# Design review: a nanobody against DinB

The target was the damage-inducible protein DinB from Mucilaginibacter, or possibly one domain of it.

Target sequence: MMKNYFIRLFNYDAHANRQMNGLIAQFGGLEKSRGWMAHLLAAQQIWLLRCKNLPAPGVPLWPDNSTEEMTGFITANHADWLSYLETLQPQNFDRVITYKTLKGDGFENTLSDILAHVINHGTHHRAQIGQHLKQAGATLPANDYILYVRDLEKTTS

Starting nanobody: EVQLVESGGGLVQPGGSLRLSCAASGFIISLYYMSWVRQAPGKGLEWIGRIKNTGTTKYNPSLQSLVTISRDNSKNTLYLQMNSLRAEDTATYYCARELLFSPVLAYWGQGTTVTVSS

Predicted starting complex, target first:
């Protein structure tokens, strides 16, 4: 069922974001990675508002937030996304969402494609953060989605 | 659903003090930036201040000596302490939750009225 599948993906996204934000905080002075984390989270909020047909006034694409603030924002975005997903019926995943870019250009996409994009966008920017962390000397956790699923099976079985 | 309910308004004498409360439901206030705003009769909205999710506060410079914003996370409640009240502080006081990543106030309470009068 698409709802439960996307709920699991958003749970993974929050988990992975917490791991990466924690490493950024630990290594200090990683402005580029901090910027990518903030962008990832701001984009999640923008997409959620688009799905709800709400404006996103004043949300910058590249906010300047501390890792401490972002710890709370990861949880807030996750809670807001889960609350939204819980309202969905099966037929809603095929509906078309109409939205405008920040430049005012109009687009339409299915809700299922938007949800997939949010998850893929998160994975994309976490990869950039991971490379930057490795260059700074960090040892990255094994955080692939399939490993997350394996851990869930251990705690639920 | 997100709800904000202000309380603690009423009649107070000049020079007095008052503490307003804002009970939040449907979200955890410590994850968001929260603001207090007021509107005096016949006037526009005036921003009082905010508390960040980290607990750090910022105030309107014209009010900062008179007000303190705090919260009790265990009660999911935001507070506005006001001291040395003047007749010009007569207003309806609102609490609001900021949009994540934006100073825009996305969710508002219905407000509580403070009247400063002899």

Residues are numbered sequentially along each chain, without an antibody numbering scheme. All structures and outcomes here were predicted computationally, and none was checked by experiment.

The starting design set CDR1 and CDR2 against the target's helical stretch from E68 to D80. Binder Y33, K52, N53 and T54 gathered around target E69, while binder L31 and Y32 lay over target A76. In CDR3, L100 and F101 bridged target Q45 and F73, and S102 and V104 met the target loop around P57. This design was the first baseline, the best so far from which each new design was made.

## CDR3 and the helical face

The first design carried F101V and S102W, and its predicted affinity fell. Binder F101 had nestled among target L41, A42, Q45, P63, N65 and F73, and S102 had hydrogen-bonded to the backbone of target P57. The variant could not be placed reliably. Valine may have underfilled the site, or tryptophan crowded the loop.

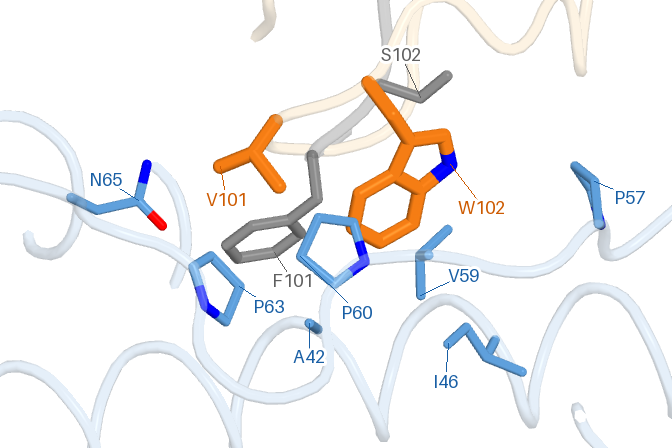
F101V and S102W near target A42, P57, V59 and P63, with old side chains gray, new ones orange and target residues blue. In every panel, a dashed line is a polar contact in that particular model; the text follows the consensus of the predictions, so the two can differ.

For L31D with N53H, the prediction was far worse binding. Binder L31 had covered target G72, T75 and A76, and N53 had hydrogen-bonded to the backbone of target E69. No dependable pose emerged. A carboxylate plausibly suited that small, uncharged patch poorly, and histidine may have missed the backbone bond.

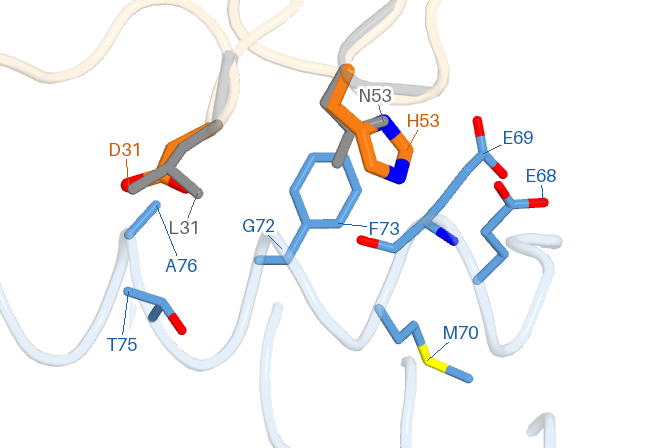
L31D and N53H laid onto the earlier design's pose, beside target E69, G72, T75 and A76.

There was reason to expect that Y33H with L100Q made binding stronger. Binder H33 kept tyrosine's hydrogen bond to target E69 and its contact with F73, and both H33 and N53 now rested against that glutamate. Where leucine had only pressed on target Q45, F73 and A76, glutamine hydrogen-bonded to target N65 and the backbones of A38 and A42, while its own backbone bonded to Q45 and N65. Either substitution could have supplied the gain, and both entered the baseline.

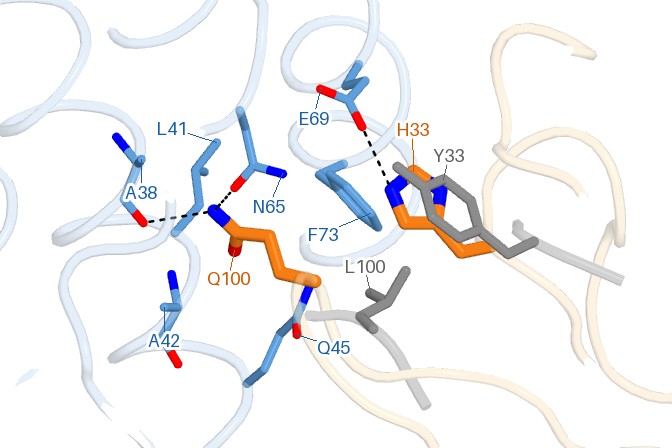
L100Q and Y33H with target A38, A42, Q45, N65, E69 and F73.

Through T56R, Q100I and A106Y, the binder's modelled affinity rose. Binder I100 gave up glutamine's hydrogen bonds and simply leaned on target Q45 and F73. Binder Y106 hydrogen-bonded to the backbone of target P55, where alanine had made no lasting contact, and position 56 had no stable partner before or after. The longer reach to the loop may have offset the lost bonds, though no substitution was isolated. This design became the baseline.

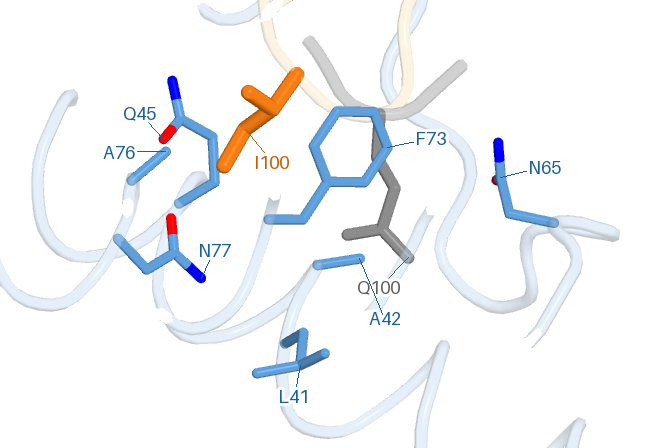
Q100I among target Q45, N65, F73 and A76.

## Around target E69 and the P55–P60 loop

The call on N53Y with I100F was much weaker predicted binding. Binder N53 had held the backbone of target E69, and I100 had touched target Q45 and F73. With no reliable placement, crowding by the larger rings was only a possible explanation.

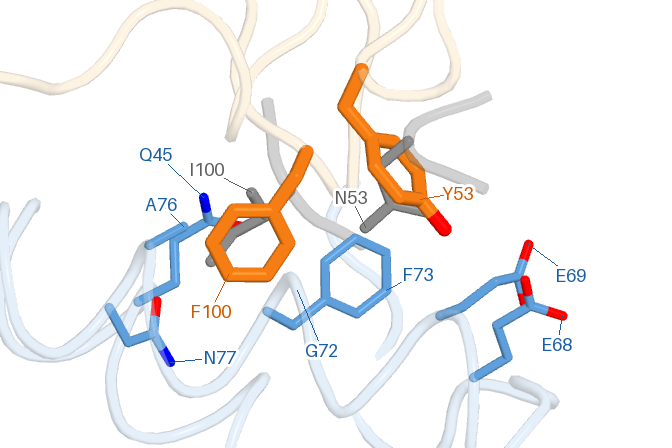
I100F and N53Y near target Q45, E69 and F73.

S102I with V104L was expected to weaken binding greatly. In the baseline, binder S102 only grazed target V59 and V104 had no persistent contact. Both replacements reached target P57, and I102 also lay against V59. These added hydrophobic contacts did not explain the loss.

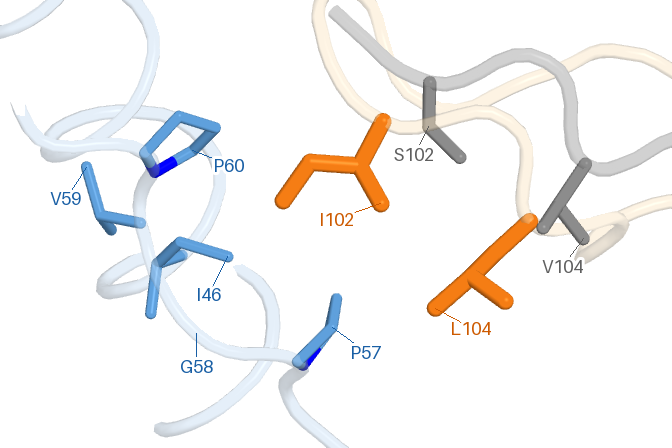
S102I and V104L beside target P57, G58, V59 and P60.

With H33W and N53H, computed affinity dropped sharply. Both original binder residues had hydrogen-bonded to target E69, and the variant found no convincing pose. Bulkier side chains may have disrupted that polar cluster.

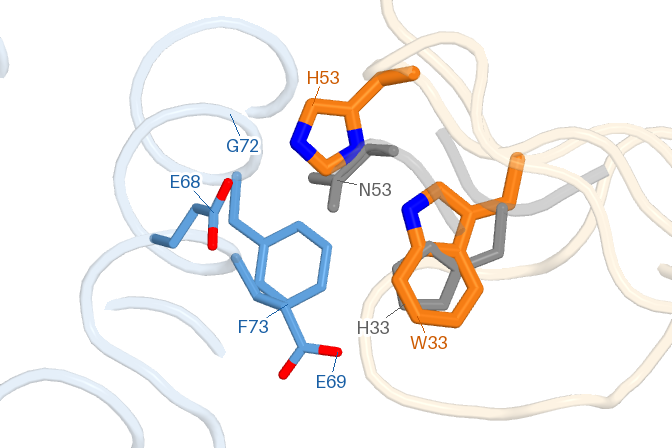
N53H and H33W with target E68, E69, G72 and F73.

For I100F with Y106L, the prediction was worse binding. Binder F100 kept isoleucine's partners and added target L41, A42 and N65. Binder L106 touched target L49 and P55 but lacked the hydroxyl to bond with the P55 backbone. That loss may have mattered, or F100 may have competed for space with its neighbour F101.

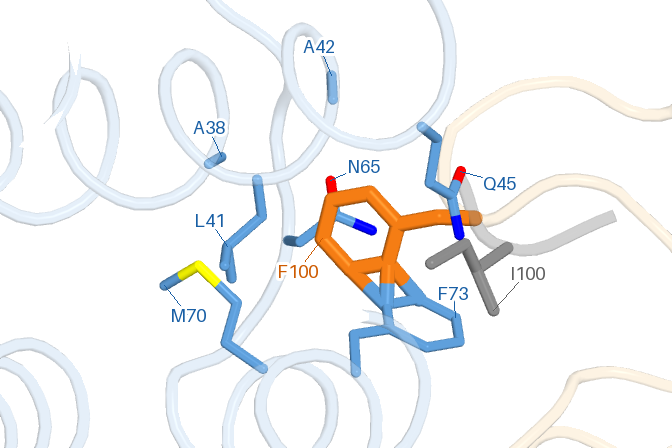
I100F among target L41, A42, Q45, N65 and F73.

There was reason to expect far weaker binding from S102E with Y106F. The variant had no trustworthy pose. Phenylalanine removed the hydroxyl available to the target P55 backbone, and glutamate put a charge where serine had brushed nonpolar target V59. Either could have been responsible.

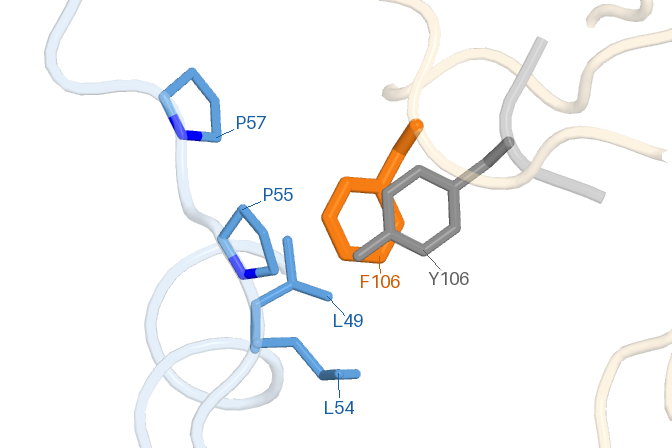
Y106F beside target L49, L54, P55 and P57.

The binder was next modified through K52H and F101R, and its predicted affinity fell steeply. Binder K52 had formed a salt bridge with target E69, and F101 had sat against target A42, V59 and P63. Placement was uncertain, but a mostly neutral histidine would probably lose the bridge, and arginine would bring charge into a hydrophobic site.

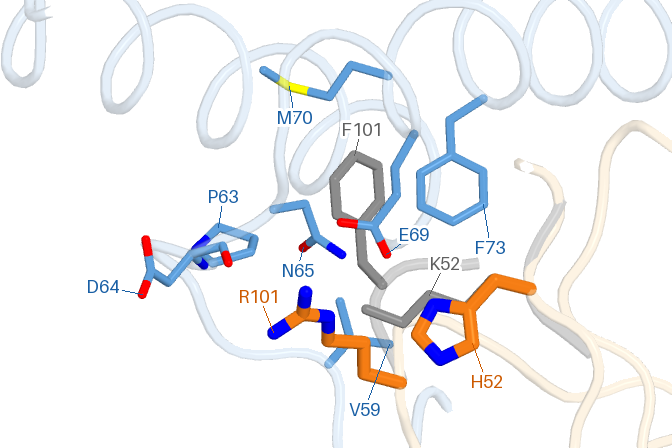
F101R and K52H laid onto the earlier design's pose, near target V59, P63, E69 and F73.

## The target helix from G72 to D80

The call on L31V, Y32M and L99I was far worse modelled binding. Binder V31 kept leucine's partners, while I99 shifted from target P57 to Q45 and L49. Binder M32 touched target F73 and A76 but lost tyrosine's hydrogen bond to D80, and K52 stopped packing against target E69. Those losses may have outweighed the gains, which included a salt bridge from binder R97 to target D80.

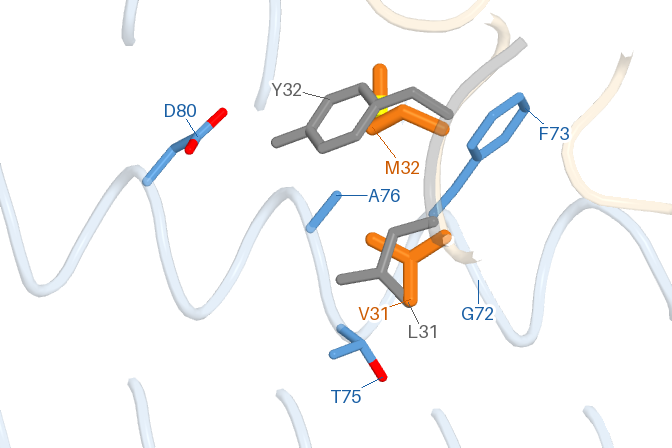
L31V and Y32M with target G72, F73, T75, A76 and D80.

N53Q with I100V was expected to make binding much weaker. Binder V100 kept target Q45 and F73 and added A76. Binder Q53 lost the backbone bond and merely skimmed target E69, G72 and F73, and H33 also let go of E69. One extra methylene may have unsettled the cluster, although valine could have contributed.

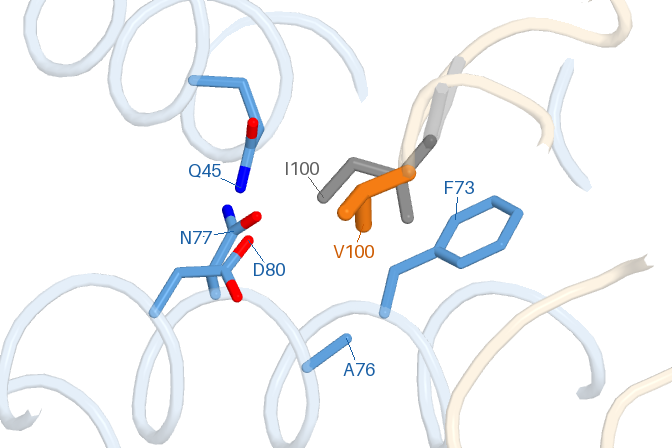
I100V near target Q45, F73 and A76.

With H33Q, I100R and S102H, predicted affinity declined greatly. Binder R100 gained hydrogen bonds to target Q45 and N77 and a salt bridge to D80, and H102 bonded to the backbone of target G58. However, binder Q33 lost the hydrogen bond to target E69, and K52 and N53 no longer packed against it. The new polar contacts apparently could not repay a looser hold there.

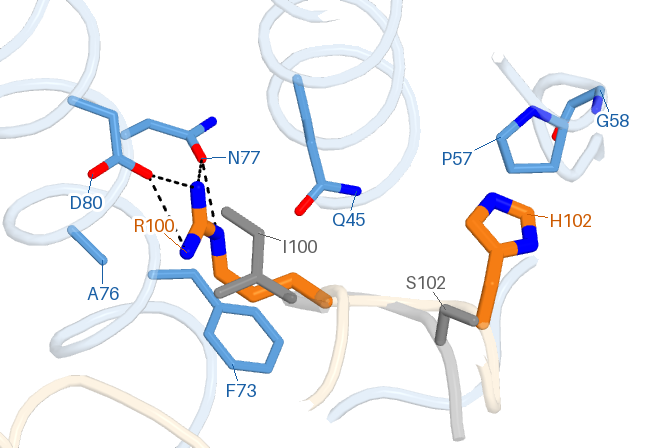
I100R and S102H with target Q45, P57, G58, N77 and D80.

## The CDR3 loop and its base

For P103G with L105P, the prediction was better binding. Neither binder position held a steady contact before or after, but binder L99 gained contacts with target Q45 and V59. Glycine frees the backbone and proline restricts it, so the pair may have reshaped CDR3 to seat its other residues better. Both joined the baseline.

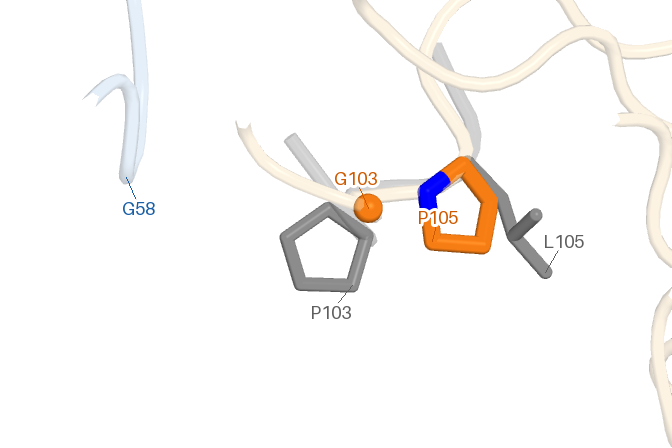
P103G and L105P near target G58.

There was reason to expect that R97K with F101M made binding weaker. Binder R97 formed a salt bridge with target D80 in this baseline, whereas the shorter lysine made no lasting contact. Binder M101 kept all of phenylalanine's partners, though S102 and V104 lost their holds on target P57. The missing bridge was a plausible cause, but methionine could not be cleared.

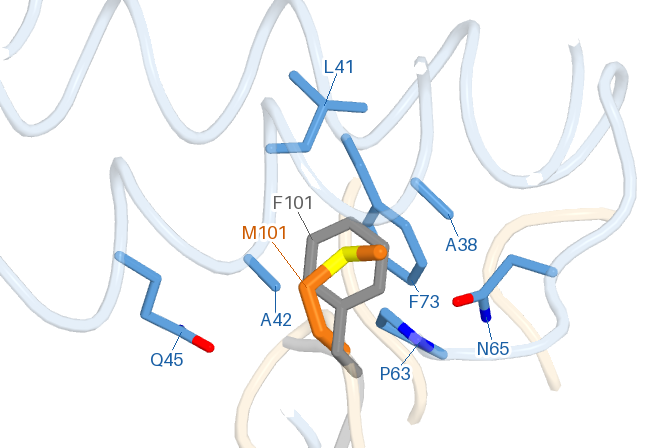
F101M among target A38, L41, A42, P63, N65 and F73.

## The whole interface

The best design carried Y33H, T56R, L100I, P103G, L105P and A106Y. It was predicted to bind far better than the start, with a confidently modelled interface in which binder R56 also formed a salt bridge with target E68.

Final nanobody: EVQLVESGGGLVQPGGSLRLSCAASGFIISLYHMSWVRQAPGKGLEWIGRIKNTGRTKYNPSLQSLVTISRDNSKNTLYLQMNSLRAEDTATYYCARELIFSGVPYYWGQGTTVTVSS

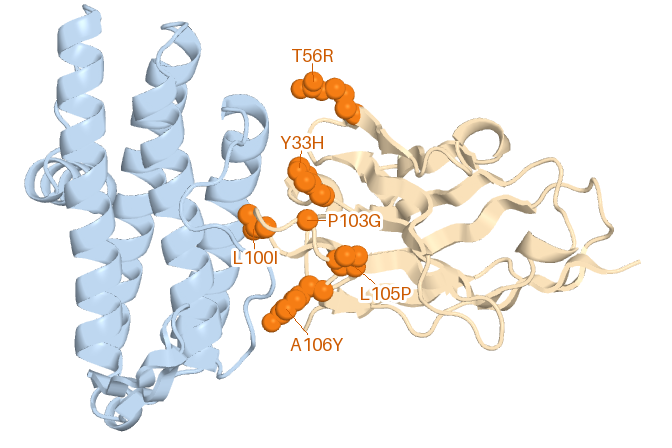
The final complex, with the target pale blue, the binder pale orange and side chains that differ from the start as orange spheres.

The predictions favored a close polar fit around target E69, supplied by binder H33, K52 and N53, with Y32 and R97 holding target D80. They also favored hydrophobic binder side chains: leucines at 31 and 99, a mid-sized isoleucine at 100 (glutamine was also accommodated), and phenylalanine at 101. Along the target loop, the preferred binder had a small serine at 102, a tyrosine able to hydrogen-bond at 106, and G103 and P105 to shape CDR3.

Because substitutions always came in groups, these preferences remain inferences. Every design that replaced binder N53, F101, S102 or Y106 was predicted to bind worse, as was each with phenylalanine at 100. Above all, the predictions argued against adding contacts elsewhere at the expense of the hold on target E69.